# Substitutions in a minibinder against 5-formyltetrahydrofolate cyclo-ligase

The target was 5-formyltetrahydrofolate cyclo-ligase from Burkholderiales.

Target sequence: MTNQSIACDAPDSTPQDRSDKGLVRSQLLTLRQRIPIEDRKRFDATLGDNITKWATILLETNVDLVLGVYWPIRDEPDVRAAYAELVARGVRLALPVVVAKDAALQFVLWTPGDVMIKDSFGVGIPAHGEAVSPHALLIPCVGFNPQRIRMGYGGGFYDRTLATTPRPATVGVAYSCGLAQFEGAVHDIALDRIFTETGTL

Starting binder: QSIQLTLEQAKKVRKLYKEHEDDVKNGKGKLSEKGMKRFRKDLIKLIKEFGFDDESPFGSPLRVLEFVYYVLDDFKFDD

Computed backbone of the complex, before any changes:
């Protein structure tokens, strides 16, 4: 693994400035940022294929499948190519929306190519999106541990969403470099599975 | 792109959020769209002052709040 640090003598106090979880997250974010672009494209394609296969199996047992997906930000696995394929196969998709800072996420139906409006942030959202309860969720992970506890960016939005009933089936979407040792908090909910470019945990 | 702050930069983000915290809420914790827009604008300006010239991590209310909670949760503030 190549550490691509800036050529300056940063003090070692940064690790002591972070919580234990914060240090792990910082290290995992750095590893993810440093994935070469060619590898990232290949990993994303592998992840998209695995997601498509998995969701198609779910669709065979639930013709009304609603899959909560995410719109990737930079450095997250970009599996958007799979979304179009899933819709073509009959899977309905939904995107997360924050309704309050301490609440579970709401999911709104979305289809690639829908008429979109921009919210105040310039983010495209469905013009007539319908709130739904997804049967399954794709959840982006900064990291994960061997017990499938997810590490995200913070705020607990997915954790609160997974505490609702009925709990959706869950797939964490991550790169293999996101595997780390850390203990989950008391209320953290293990994901049903985690897809990486090297396999399923 | 992952934005990784120093403690001093994190303190500035925390201070900015505390200055905007009442504006970003609407009633009992619901988000204020106007308040979030003002906070996002000021947050992006501050992050650019730190040398990060990529606005894509702040593209939705969810992502802005995730960044704020990353800052609030991951640092040991000693002030």

None of these binders was made or assayed, so all structures and binding effects are predictions.

## Round 1: G59V and F75Y

Both substitutions lay in binder loops, where G59 grazed target F121 and V123, and F75 rested against target R18. Predicted binding improved, and both were kept. V59 packed against V123, while Y75 held its contact with R18 and added a hydrogen bond. The extra nonpolar surface or the new hydroxyl could have helped, but neither was tried alone.

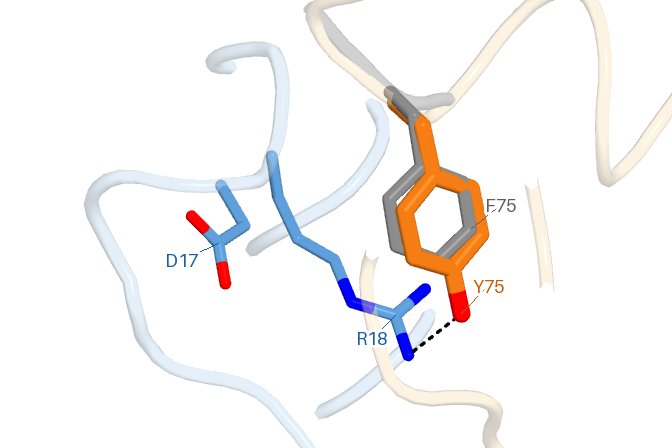
F75Y beside target D17 and R18, with the old side chain gray, the new one orange and target residues blue. Here and below, any dashes link polar atoms that lie close in one sampled model; the text goes by what most predictions agree on, which may be fewer bonds.

## Round 2: Y75H and K76E

Binder Y75 hydrogen-bonded to target R18, and its neighbor K76 lay along target D17, R18 and S19, pairing backbones with D17. The substitutions sharply reduced predicted binding and were dropped. The variant could not be placed reliably, so a disturbed fit around R18 was only a possible explanation.

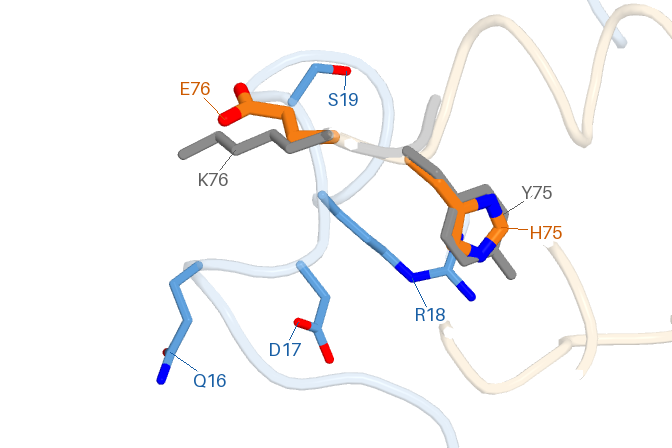
Y75H and K76E near target Q16, D17, R18 and S19.

## Round 3: L31Q and R63L

Binder loop residue L31 touched target V98, A100 and K101 and paired backbones with V99. In helix 3, R63 formed a salt bridge with target E76, bonded to the W71 backbone and touched I73. Predicted binding fell far below that of the best design so far, and no dependable pose emerged. Leucine cannot make arginine's polar bonds, and glutamine is less suited to a nonpolar patch, so either could have been responsible.

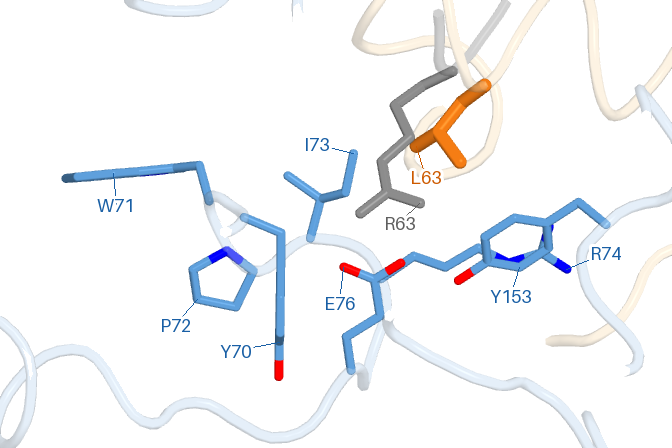
R63L with target W71, I73 and E76.

## Round 4: L7S and P61M

L7, in binder helix 1, contacted target D17, while P61, in helix 3, sat against target F121. This pair greatly reduced predicted binding and was discarded. With the pose uncertain, the contacts offered no explanation.

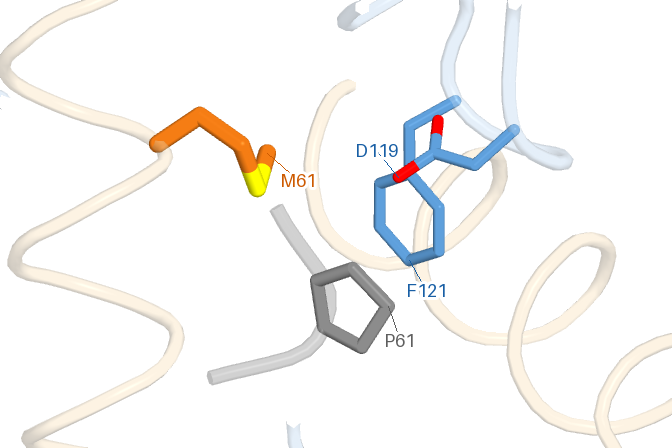
P61M laid onto the earlier design's pose, near target D119 and F121.

## Round 5: L31F and D74N

Binder L31 lay along the target loop from V98 to K101. D74, in helix 3, formed a salt bridge with target R25, touched G22 and paired backbones with S19. Predicted binding was much reduced, and the binder's placement was unresolved. The phenylalanine may have crowded the loop, although its effect could not be separated from that of D74N.

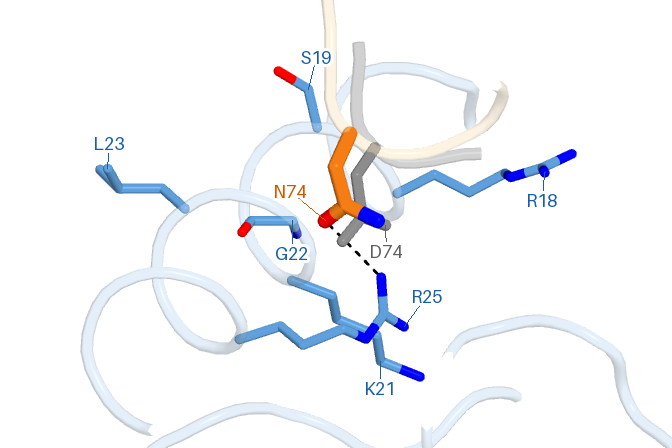
D74N near target S19, G22 and R25.

## Round 6: E66N

In binder helix 3, E66 lay against target Y153 and F157. This substitution alone reduced predicted binding severely, so glutamate stayed. No trustworthy pose remained, but the shorter, neutral asparagine plausibly lacked the reach or charge that suited the site.

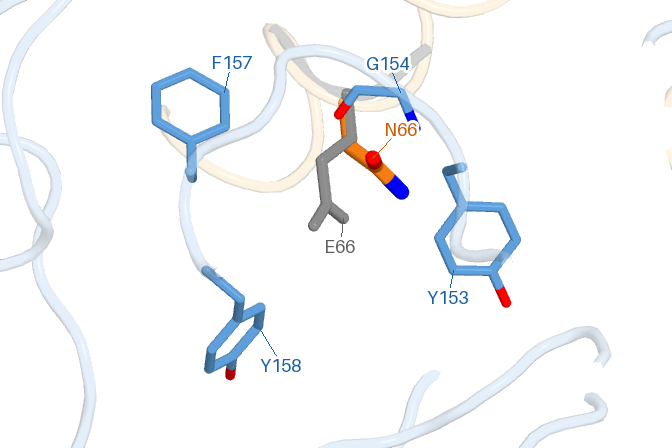
E66N laid onto the earlier design's pose, beside target Y153, F157 and Y158.

## Round 7: K76P

The backbone of binder K76 hydrogen-bonded to that of target D17. Proline caused a large reduction in predicted binding and was rejected. The new contacts could not be established, but proline has no backbone NH and restricts the chain's shape, so it probably disrupted this pairing.

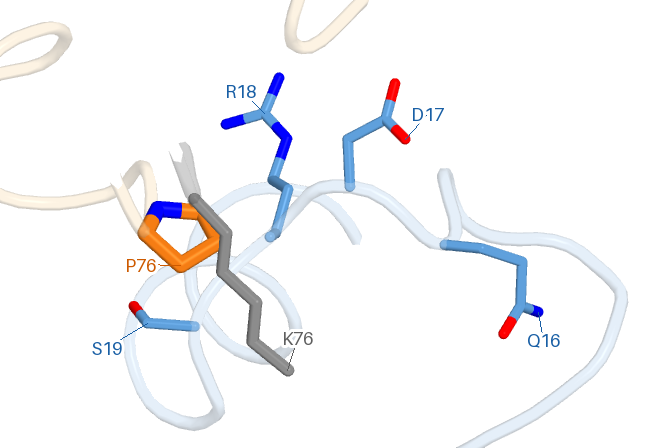
K76P alongside target D17, R18 and S19.

## Round 8: R40I and L65M

Each binder residue met an aromatic ring: R40 in helix 2 touched target F121, and L65 in helix 3 touched target F157. Predicted binding was strongly reduced, and neither substitution was kept. Both altered side-chain shape, but without a credible pose the cause remained open.

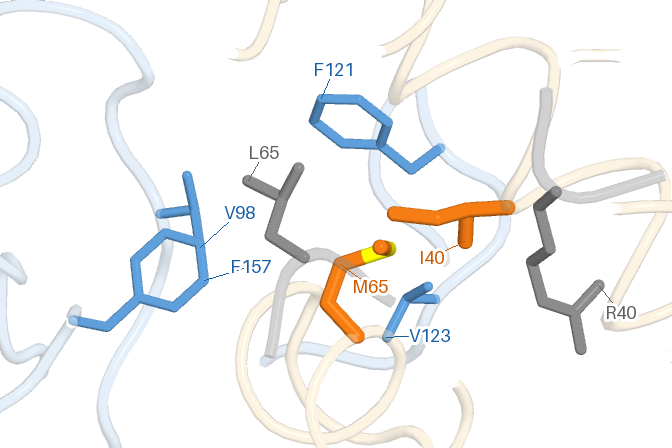
R40I and L65M with target V98, F121, V123 and F157.

## Round 9: K25W

K25, in binder helix 1, touched target K101, bringing two positive charges close together. Tryptophan greatly improved predicted binding and was carried forward.

W25 spread over target V98, A100 and K101. Target K101 also gained a salt bridge with binder E21 and a backbone hydrogen bond with binder G29, although some contacts elsewhere were lost, including binder V64 with target F121. The substitution probably helped both by removing a repulsion and by laying a broad ring on the loop's nonpolar surface.

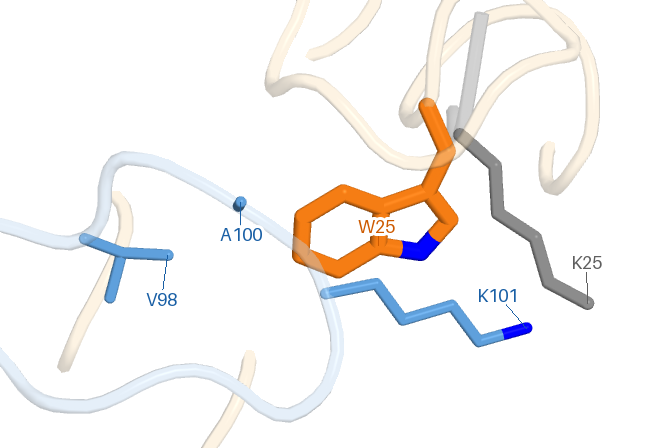
K25W beside target V98, A100 and K101.

## Round 10: V59R and L62M

Binder V59 now only brushed target I73, V123 and G124, while L62, in helix 3, nestled among target P96, V98, L105 and F157. Predicted binding was essentially unchanged, and the pair was not kept. R59 reached target W71 and formed a salt bridge with D119, while M62 traded target F157 for Y158. The cost of ordering longer, flexible side chains may have offset any gain.

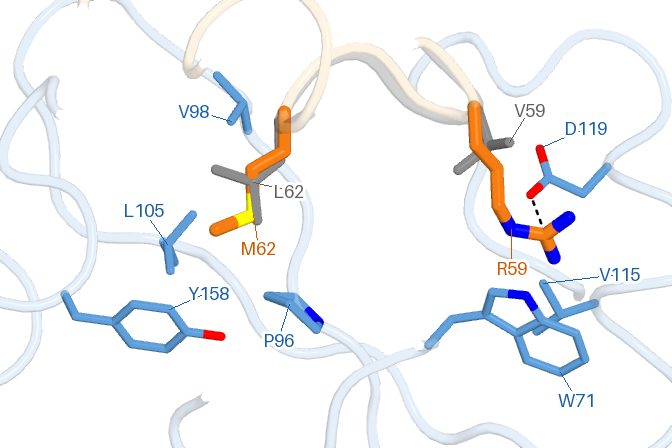
V59R and L62M among target W71, P96, V98, L105, D119 and Y158.

## Round 11: Q4K and E33R

Near the binder's N-terminus, Q4 hydrogen-bonded to target R18, S26 and T30. E33, in helix 2, had no lasting target contact. The substitutions left predicted binding about the same and were set aside. K4 still bonded to T30 and touched target D12, while R33 grazed target S120, suggesting that glutamine's full network was dispensable.

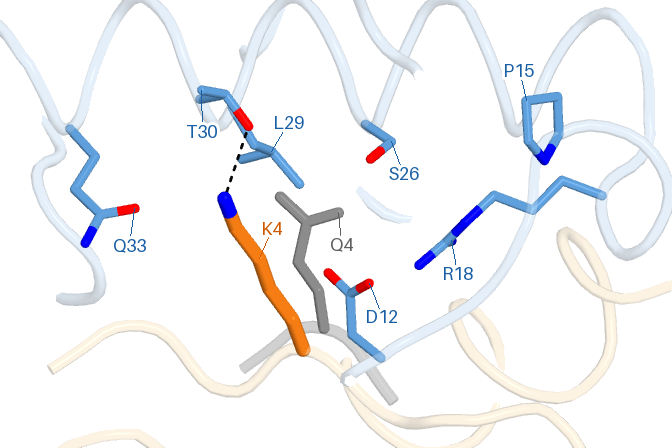
Q4K near target D12, R18, S26 and T30.

## Round 12: V59M

Binder V59 made only glancing contact around target I73 and V123. With methionine, predicted binding was effectively unchanged, so valine stayed. M59 packed against target W71 and I73, but as with arginine, extra contact here seemed to add little.

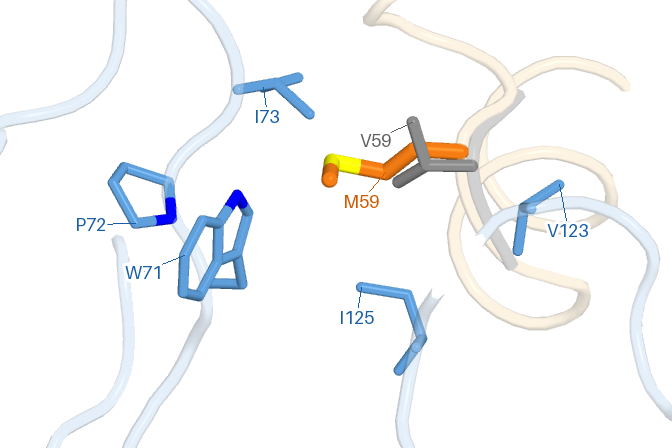
V59M with target W71, I73 and V123.

## Round 13: E33L and K76E

Binder E33 lacked a steady partner, and K76 ran along target D17 to S19. Predicted binding was about unchanged, and neither substitution was adopted. L33 found no steady partner either, while E76 preserved lysine's contacts, including the backbone bond. Position 76 therefore seemed to depend more on backbone than on charge. That cast suspicion on Y75H in round 2, though the surrounding design differed.

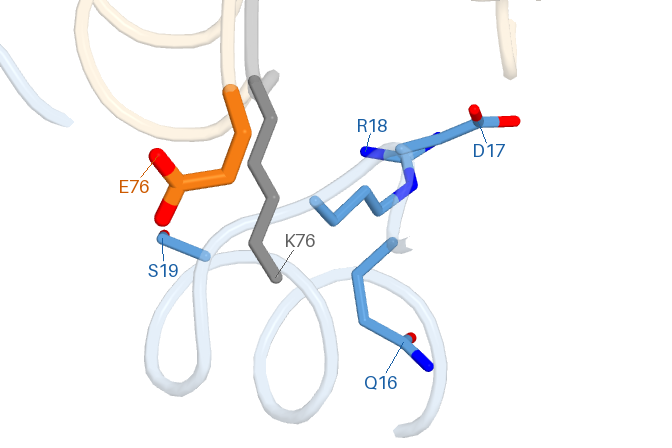
K76E beside target D17, R18 and S19.

## Round 14: L65V and D74L

Binder L65 touched target V98 and F157, and D74 paired its charge with target R25. Predicted binding stayed roughly level with the best design so far, which was retained. V65 kept only F157, and L74 lost the salt bridge but held its backbone bond to target S19. New contacts from binder Y69 and Y70 may have compensated. Losing the charge at position 74 thus seemed insufficient to explain round 5.

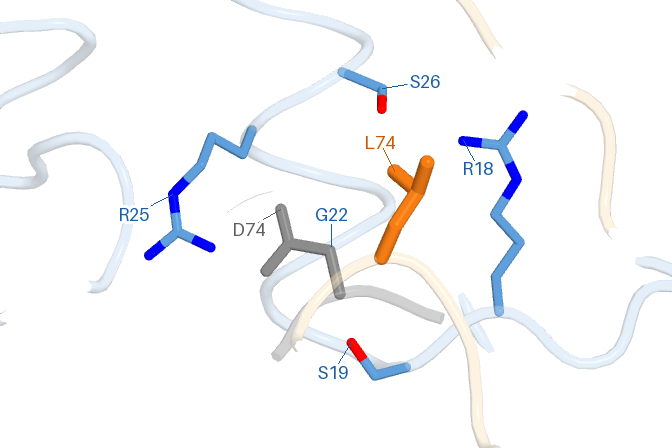
D74L near target S19, G22 and R25.

## Round 15: Q1M and L5P

In the binder's N-terminal loop, Q1 scarcely reached target Q33 and D75, and L5 grazed target R18. Predicted binding improved, and both substitutions were kept. M1 packed against target I73 and Y153 and paired backbones with R74, which also gained a salt bridge with binder D53. P5 still only grazed R18. Methionine may have anchored the terminus while proline stiffened the loop, but their contributions were not separated.

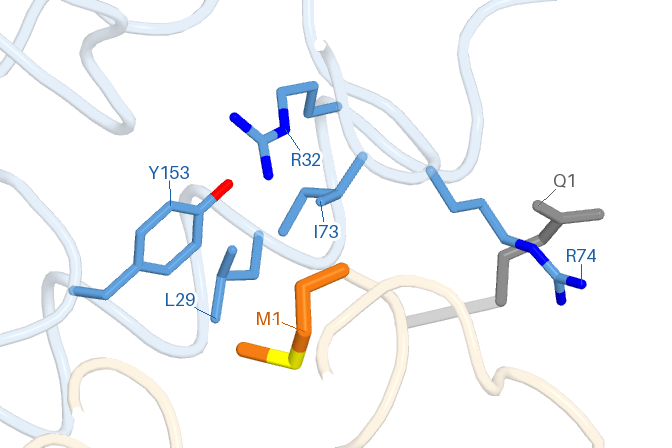
Q1M near target I73, R74 and Y153, with the old binder laid onto the new pose.

## Round 16: P5Y and E66F

Binder P5 lightly touched target R18, and E66 rested against target Y153 and F157. Predicted binding was heavily reduced, and the pair was dropped. Y5 remained marginal, F66 exchanged F157 for target Y158, and binder M1 lost its hold on I73, R74 and Y153. Either a bulky ring beside Y153 or the loss of proline could have dislodged the terminus.

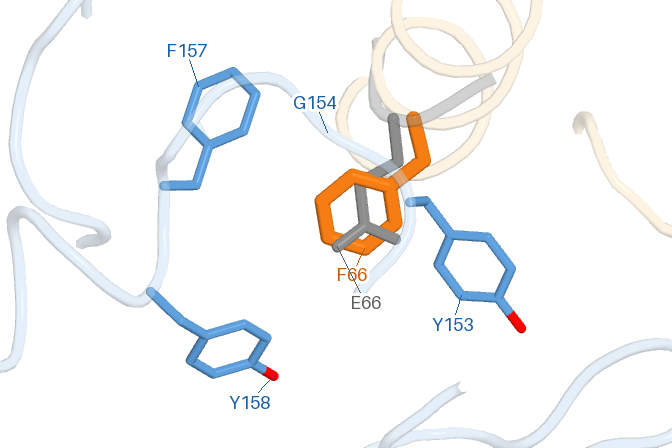
E66F among target Y153, G154, F157 and Y158.

## Round 17: E33L and K76E

This pair returned in the binder carrying M1 and P5, where E33 still had no steady partner and K76 still lay along target D17 to S19. Predicted binding was again essentially unchanged, and the pair was not kept. L33 now touched target I125 to no evident benefit, and E76 retained the backbone bond that probably mattered most there.

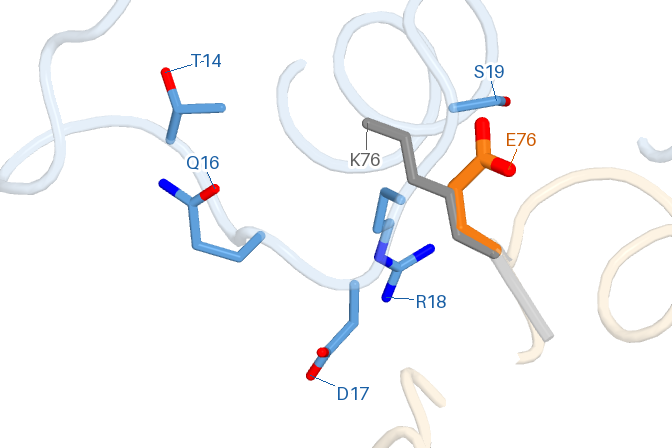
K76E with target D17, R18 and S19.

## The final design

The best design overall came from round 15. It carried Q1M, L5P, K25W, G59V and F75Y, with a confidently modelled interface and greatly improved predicted binding relative to the start.

Final binder: MSIQPTLEQAKKVRKLYKEHEDDVWNGKGKLSEKGMKRFRKDLIKLIKEFGFDDESPFVSPLRVLEFVYYVLDDYKFDD

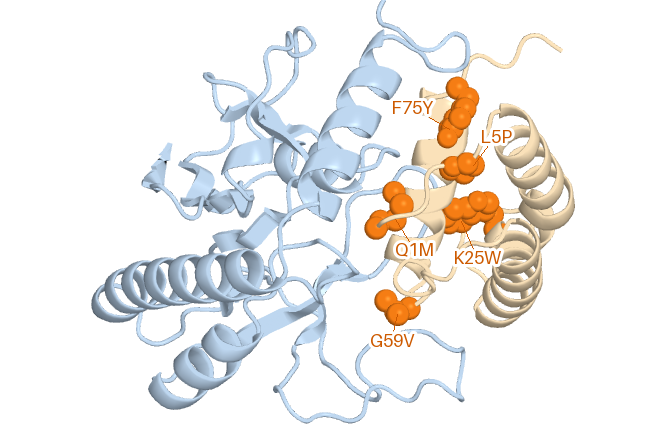
The final complex, with the target pale blue, the binder pale orange and side chains that differ from the start as orange spheres.

## What this target wants from a binder

The predictions most clearly favored a broad aromatic side chain at binder position 25, covering target V98, A100 and K101, over a positive charge beside K101. They also favored methionine at position 1 together with proline at 5, and tyrosine at 75 together with valine at 59.

Binder helix 3 carried much of the modelled interface. Nonpolar L62 and L65 met target V98 and F157, R63 paired with target E76, and binder E66 lay against target Y153 and F157. Glutamate was favored at 66, where asparagine alone and phenylalanine in a pair were both costly. Binder positions 74 and 76 bonded through their backbones to target S19 and D17 and could tolerate some changes of charge, but proline at 76 was strongly disfavored.

The predictions also argued for caution in replacing binder L7, L31, R40, P61, R63 or Y75, and with L65M, although that evidence came only from paired substitutions. They offered little reward for extra contacts at position 33 or for side chains longer than valine at 59.